Scientist: Our target is a septal ring lytic transglycosylase of the RlpA family, from Bradyrhizobium. The site consists mostly of loops with a few strand residues, and the binder is an 82-residue minibinder.

Target sequence: MAAVRQHTPATSRRDAGGIKTASHGVASFYTEGEKTASGEKFNTLEMTAAHPTLPFGTKLRVTNLASGRSVTVRVNDRGPYVQGRIVDVSYSAADALGMVGKGVAKVKLDVVQ

Starting binder: QKYKKIRMILRPDLNDPNKTITVEVVVDEDGRPVDVTVTPELEGYVVIIVVVPVDGEVVVAVEVTNPNGTVVTFRRREPLLQ

The predicted pose of the binder on its target:
């Protein structure tokens, strides 16, 4: 029996300063989208990420804490909005991090540029 | 009074490209969801849908967990007005 669950929007986050440079949390990835929040056509084969608050163009180092792998992605989208998710990366970034098999990974984020 | 329908056709299983679901979300003028449907129901899959109004747009984020625990995420961004 398949299950479908609906959640109300998580609109209670009111952080004025955005993400900290040494943030930890759960990453996921997305393979499909149309236009990113920055206005670009989403291309999951580029090294990009969605972040809730960092300026578009920010270079963000993502480290998968389980694999030890790191990638640098460019922020060009907004989200994730699910509590506990701190970044969504493109497929290419997720593949380089070794996280595609599970679809999620515990990560550390460091702003590079 | 005025509603916007957002329809997404998704491939939630990277290992089975023929498996699709259709997610339809109806939002009011403020971007609040008034109806959400997912068809067909896929045994063993869990679908979570988050609808968030942001900066004059609405974002529909869909997270699908496959029976083996693999998570795949999707999003659609739509303006609230034309």
């Amino acid at each position: 029996m398949a299950a479908v669950r609906q959640h109300t929007p998580a609109t209670s986050r009111r952080d004025a300063g955005g993400i900290k440079t040494a943030s930890h949390g759960v990453a996921s990835f997305y393979t499909e989208g149309e236009k990113t929040a920055s206005g670009e056509k989403f291309n999951t084969l580029e090294m990009t990420a969605a972040h809730p608050t960092l300026p578009f163009g920010t270079k963000l180092r993502v480290t998968n804490l389980a694999s030890g792998r790191s990638v640098t992605v460019r922020v060009n989208d907004r989200g994730p909005y699910v509590q506990g998710r701190i970044v969504d990366v493109s497929y290419s970034a997720a593949d380089a991090l070794g996280m595609v098999g599970k679809g999620v990974a515990k990560v550390k984020l460091d702003v590079v540029q | 009074q005025k509603y916007k329908k957002i329809r997404m056709i998704l491939r939630p299983d990277l290992n089975d490209p023929n498996k699709t679901i259709t997610v339809e979300v109806v939002v009011d003028e403020d971007g609040r969801p008034v109806d959400v449907t997912v068809t067909p129901e896929l045994e063993g899959y869990v679908v979570i849908i988050v609808v968030v109004p942001v900066d004059g747009e609405v974002v529909v984020a869909v997270e699908v967990t496959n029976p083996n625990g693999t998570v795949v995420t999707f999003r659609r961004r739509e303006p609230l007005l034309q």

Colleague: The structures and binding effects are all computed, so experiments might show something different. Initially, the binder's sixth strand makes backbone hydrogen bonds with target Phe29 and Lys102, and its arginines meet acidic target residues. Binder valines gather around target Tyr81.

Scientist: The first mutant is Phe74→Asn. That sixth-strand phenylalanine rests against target Glu32. What happens?

Colleague: Computed binding goes up, making this the reference, the design we build on and compare against. Asn74 keeps the Glu32 contact and hydrogen-bonds to target Thr31 and the backbones of Thr31 and Glu32. An amide may suit this polar loop, though contacts also shift elsewhere.

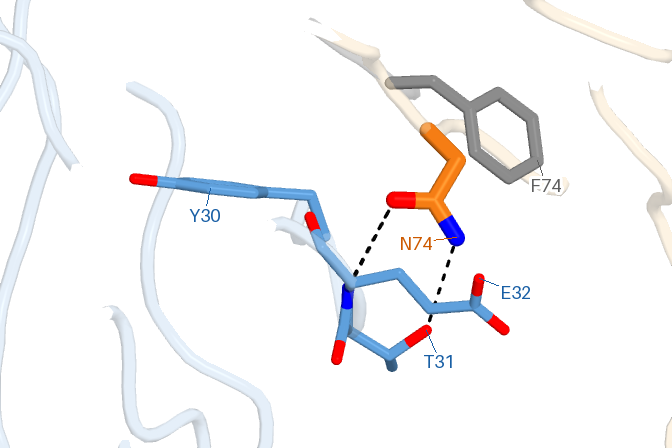
Phe74→Asn beside target Tyr30, Thr31 and Glu32, with the old side chain gray, the new one orange and target residues blue. Here and below, any dashes link polar atoms that lie close in one sampled model; some don't hold up in repeat predictions, and the text doesn't count them.

Scientist: What about Ile49→Val + Asn74→Phe? Ile49, on the fourth strand, has no steady partner, while Asn74 makes those hydrogen bonds.

Colleague: It scores below the reference. Phe74 retains only the contact with target Glu32, and Val49 pairs backbones with target Arg5 and His7. Losing the asparagine's bonds may matter, but the swaps aren't separated.

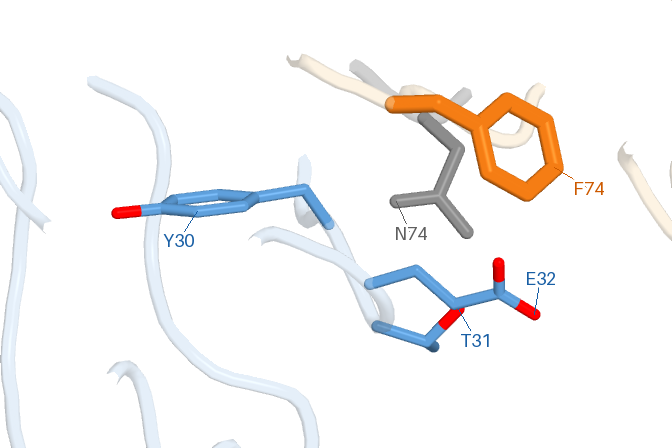
Asn74→Phe beside target Tyr30, Thr31 and Glu32.

Scientist: And Val47→Met + Val52→Met? Val47 makes no lasting contact from the fourth strand; Val52, in a loop, touches target Tyr81.

Colleague: The predicted effect is negative. The binder's placement becomes uncertain, so contacts can't explain why.

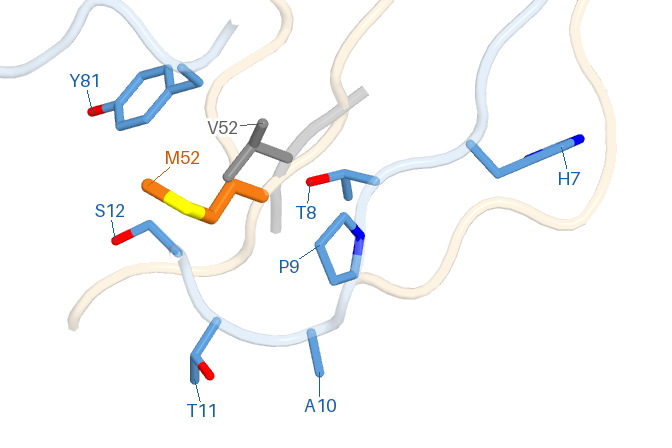
Val52→Met with target Tyr81 and the stretch from His7 to Ser12.

Scientist: Next is Pro33→Ser + Arg75→Lys. Loop residue Pro33 has no steady partner. Arg75 touches target Tyr30, bonds to Arg78's backbone and forms salt bridges with Asp77 and Asp88.

Colleague: Computed binding goes down. Ser33 stays unengaged, and Lys75 keeps everything except the bridge to target Asp88. Arginine's broad, branched tip probably reaches partners that lysine's single amine cannot cover at once.

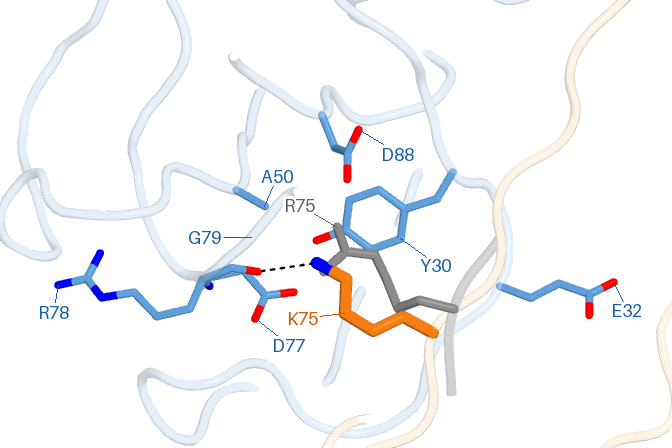
Arg75→Lys among target Tyr30, Asp77, Arg78 and Asp88.

Scientist: How does Val52→Pro + Thr70→Val fare? Val52 lies against target Tyr81, and sixth-strand Thr70 against target Lys102.

Colleague: The modelled interface improves, and this becomes the reference. Both positions keep their partners; binder Val71 regains a contact with target Gly103, while binder Asn74 loses a bond to Thr31. Proline might stiffen the loop, or valine might suit the lysine's hydrocarbon stem, but neither can be credited alone.

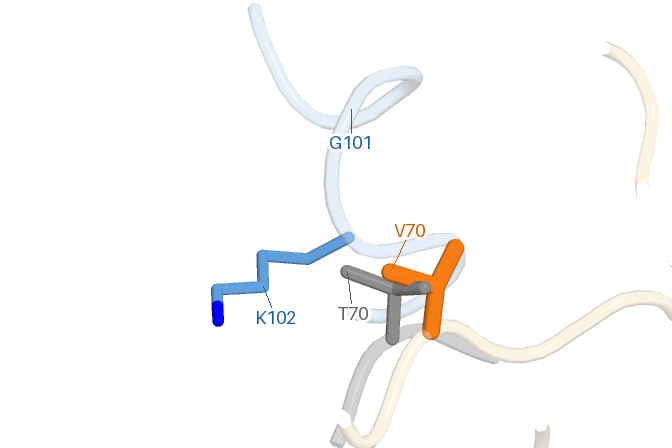
Thr70→Val beside target Gly101 and Lys102.

Scientist: Consider Val50→Arg + Asn68→Lys. Fourth-strand Val50 contacts target Tyr81 and Val82, and loop residue Asn68 grazes target Lys102.

Colleague: That pair is predicted to be strongly deleterious, with no reliable placement. A long, charged side chain may fit poorly against the hydrophobic patch, and the new lysine could repel target Lys102.

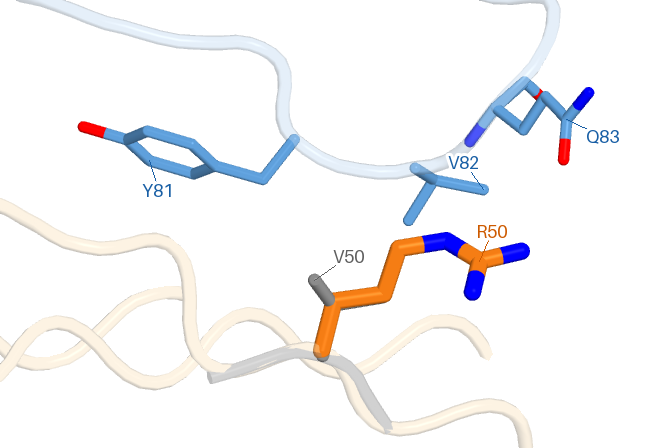
Val50→Arg, overlaid on the earlier pose, near target Tyr81, Val82 and Gln83.

Scientist: What of Thr73→Asn + Asn74→Phe? Thr73 now only brushes target Ser28, Phe29, Tyr30 and Asp88, and Asn74 sits loosely by target Tyr30, Thr31 and Glu32.

Colleague: It scores above the reference and replaces it. Asn73 pairs backbones with target Phe29 and Thr31 and leans on Tyr30. Phe74 rests on target Glu32, whose backbone now bonds to that of binder Arg75. Better strand pairing is the likely gain. Since asparagine was favored at 74 earlier, the preference there seems to depend on its neighbors.

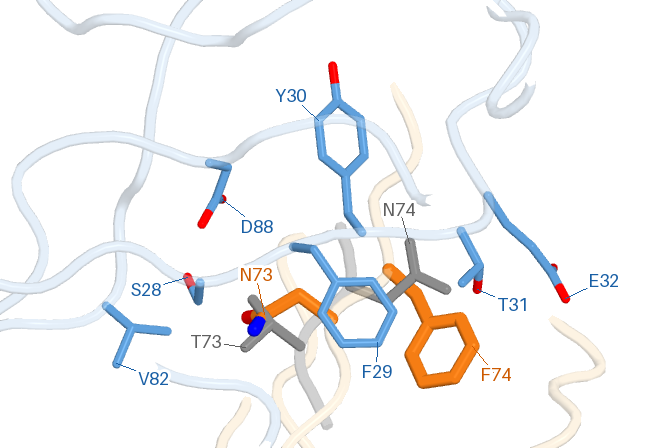
Thr73→Asn + Asn74→Phe along target Ser28 to Glu32.

Scientist: Then Ala61→Leu + Val72→Met? Fifth-strand Ala61 touches target Tyr81, and sixth-strand Val72 touches target Phe29.

Colleague: The modelled interface deteriorates sharply. Leu61 still meets Tyr81, but Met72 only skims target Phe29 and Thr31. Binder Leu14 and Val59 also lose their aromatic partners, suggesting that extra bulk disturbs the surrounding fit.

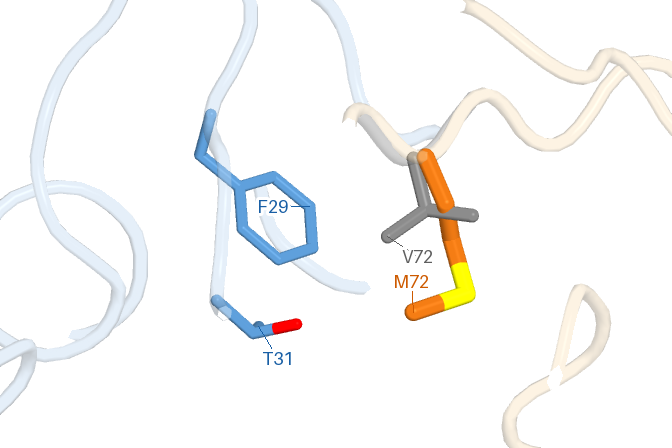
Val72→Met near target Phe29 and Thr31, with the old binder overlaid on the new pose.

Scientist: And Asn73→Leu + Arg77→Met? Asn73 pairs with target Phe29 and Thr31. Arg77 touches target Ala37, bridges to Asp77 and hydrogen-bonds to Tyr81.

Colleague: Computed binding drops steeply, leaving no trustworthy pose. Both swaps remove polar groups, and methionine cannot form a salt bridge, which may account for part of the loss.

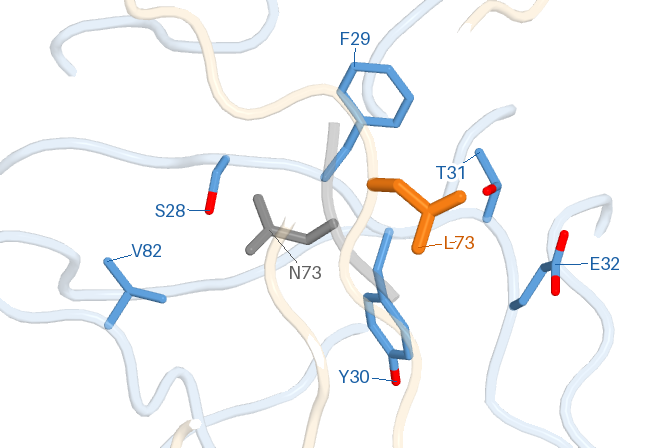
Asn73→Leu, overlaid on the earlier pose, near target Phe29, Tyr30 and Thr31.

Scientist: What does Val71→Asp do alone? The valine pairs backbones with target Lys102 and nestles against Gly103 and Val104.

Colleague: The predicted effect is strongly negative, and the binding geometry is unresolved. Aspartate probably pays for bringing charge into a nonpolar contact, and it favors strands less than valine does.

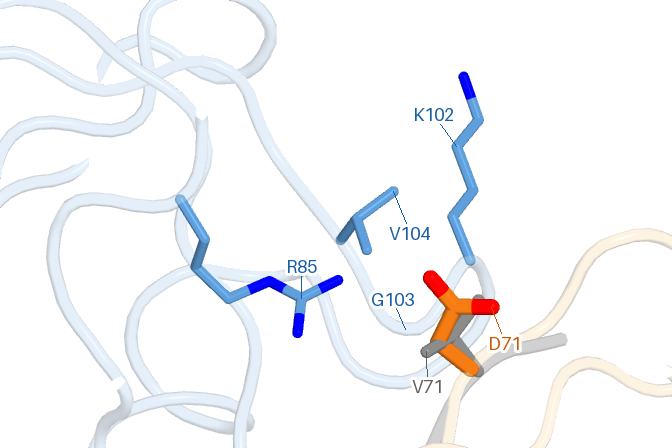
Val71→Asp with target Arg85, Lys102, Gly103 and Val104.

Scientist: Take Asn73→Asp + Arg76→Pro. Asn73 lies along target Phe29 to Thr31, and Arg76 forms a salt bridge with target Glu34.

Colleague: This mutant scores far below the reference and can't be placed with confidence. Proline removes a positive charge and a backbone hydrogen-bond donor, so it may distort the strand. The aspartate's share is unknown.

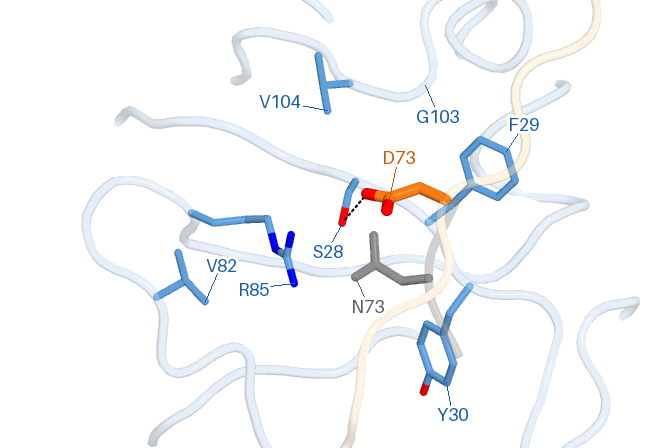
Asn73→Asp near target Ser28, Phe29, Tyr30 and Arg85.

Scientist: How about Ala61→Glu, where the alanine sits against target Tyr81?

Colleague: Computed binding falls a long way. Glu61 does contact target Pro80 and Tyr81 and bonds to the latter's backbone, but binder Val59, Glu63 and Val72 lose packing contacts. Together with the leucine mutant, this suggests that position 61 needs to stay small.

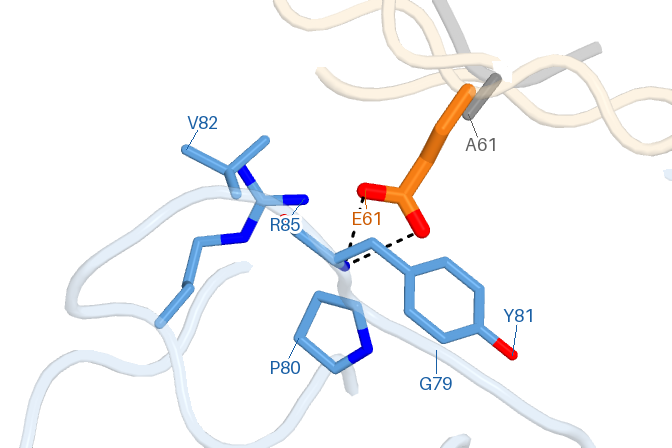
Ala61→Glu beside target Pro80, Tyr81 and Val82.

Scientist: What follows from Pro52→Tyr + Val71→Thr? Pro52 meets target Tyr81, and Val71 lies along target Lys102 to Val104.

Colleague: They are predicted to be highly deleterious together, and no dependable pose emerges. Threonine resembles valine in shape but adds polarity, which would fit the aspartate result. The bulky tyrosine could equally be responsible.

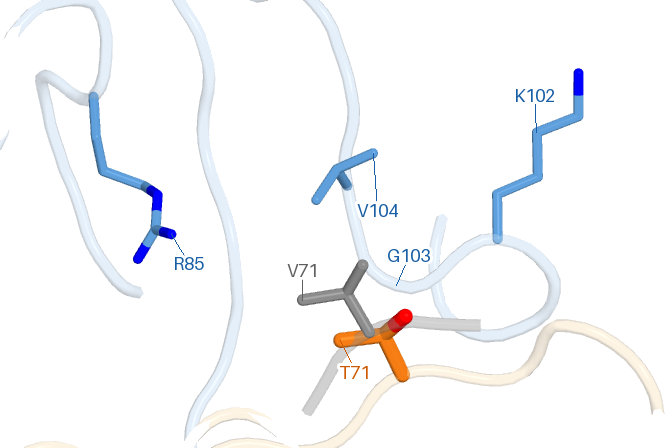
Val71→Thr with target Lys102, Gly103 and Val104.

Scientist: And Arg75→Asn + Arg76→Lys? Arg75 engages target Tyr30, Asp88 and the backbones of Glu32 and Arg78; Arg76 bridges to target Glu34.

Colleague: The modelled interface deteriorates greatly. Asn75 holds on to target Tyr30 and Glu32 but loses Asp88 and Arg78, while Lys76 hardly reaches Glu34. Both reach and charge appear to matter along this acidic surface.

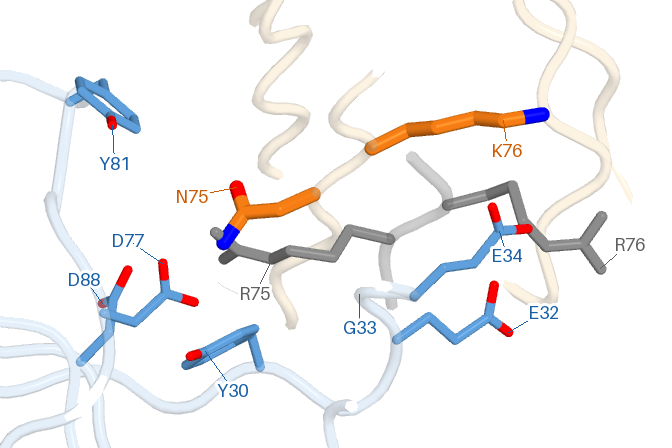
Arg75→Asn + Arg76→Lys among target Tyr30, Glu32, Glu34 and Asp88.

Scientist: What about Leu10→Phe, on the first strand? The leucine just grazes target Glu32.

Colleague: It is predicted to be roughly neutral, so the reference stays. Phenylalanine makes the same glancing contact, probably too peripheral to matter.

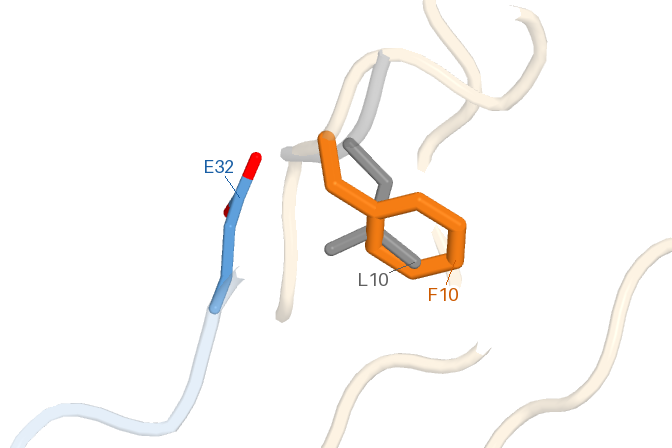
Leu10→Phe near target Glu32.

Scientist: Suppose we combine Val71→Asp + Asn73→Leu. Val71 pairs with target Lys102, and Asn73 with target Phe29 and Thr31.

Colleague: Computed binding goes down heavily, without a credible bound arrangement. Aspartate at 71 did that alone, so we learn little about the leucine beyond its failure to compensate.

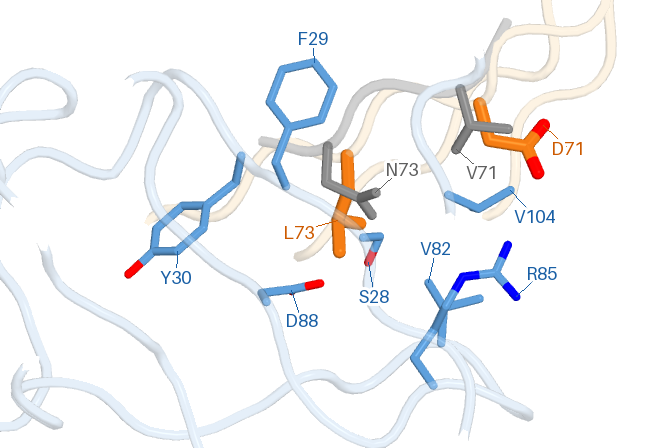
Val71→Asp + Asn73→Leu, overlaid on the earlier pose, near target Phe29, Tyr30 and Val104.

Scientist: How does Ile9→Phe + Arg77→Gln compare? First-strand Ile9 brushes target Glu32, while Arg77 engages target Ala37, Asp77 and Tyr81.

Colleague: The predicted effect is negative. Phe9 remains marginal, and Gln77 only skims target Lys35, Thr36 and Ala37. The lost salt bridge and hydrogen bond are plausible causes, even though binder Arg75 picks up target Asp77.

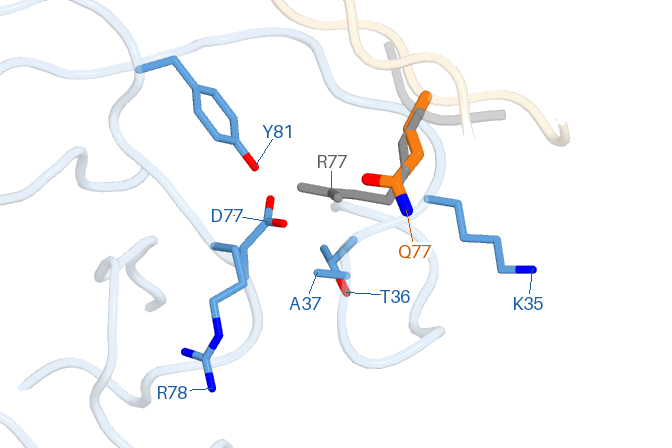
Arg77→Gln with target Ala37, Asp77 and Tyr81.

Scientist: And Val50→Phe + Arg75→Asn? Val50 rests on target Tyr81, and Arg75 contacts target Tyr30, Glu32, Arg78 and Asp88.

Colleague: It scores far below the reference. Phe50 meets target Val82 instead, and Asn75 keeps only its backbone bond with Glu32. Every mutant replacing Arg75 loses the Asp88 bridge, which points to that interaction, although each carries a second swap.

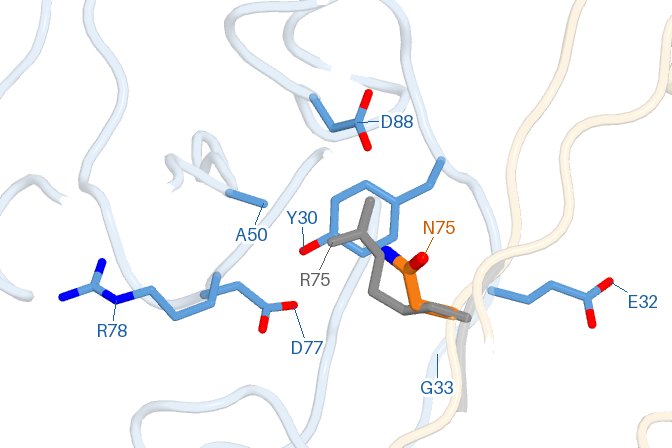
Arg75→Asn among target Tyr30, Glu32, Arg78 and Asp88.

Scientist: Which design comes out best overall?

Colleague: The one carrying Val52→Pro + Thr70→Val + Thr73→Asn, with position 74 back at its original phenylalanine. Its computed binding is far above the start's, and its interface is confidently predicted.

Final binder: QKYKKIRMILRPDLNDPNKTITVEVVVDEDGRPVDVTVTPELEGYVVIIVVPPVDGEVVVAVEVTNPNGVVVNFRRREPLLQ

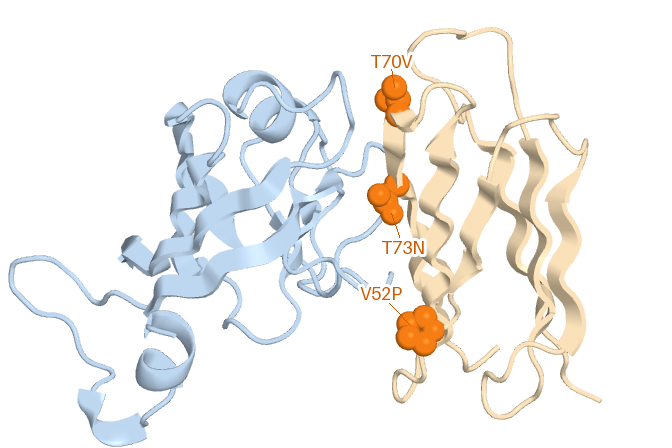
The final complex, with the target pale blue, the binder pale orange and side chains that differ from the start as orange spheres.

Scientist: So what does this target want from a binder?

Colleague: The predictions favor a strand that pairs with the target's backbone through binder positions 71, 73 and 75. They prefer nonpolar Val71 against target Gly103 and Val104, flanked by valines, and Asn73 beside target Tyr30. Position 74 accepts phenylalanine or asparagine depending on context. Then come the arginines, with binder Arg75, Arg76 and Arg77 reaching target Asp88, Glu34 and Asp77, respectively.

Around target Tyr81, they favor compact nonpolar side chains, namely binder Val50, Pro52, Val59 and Ala61. Binder Leu14 on target Phe29 and Tyr91, and binder Glu63 bridging to target Arg85, complete the modelled interface, though neither is varied.

They disfavor bulk or charge around target Tyr81, replacing the arginines, and probably proline within the pairing strand. The clearest warnings, because they come from single swaps, are against acidic side chains at binder positions 61 and 71.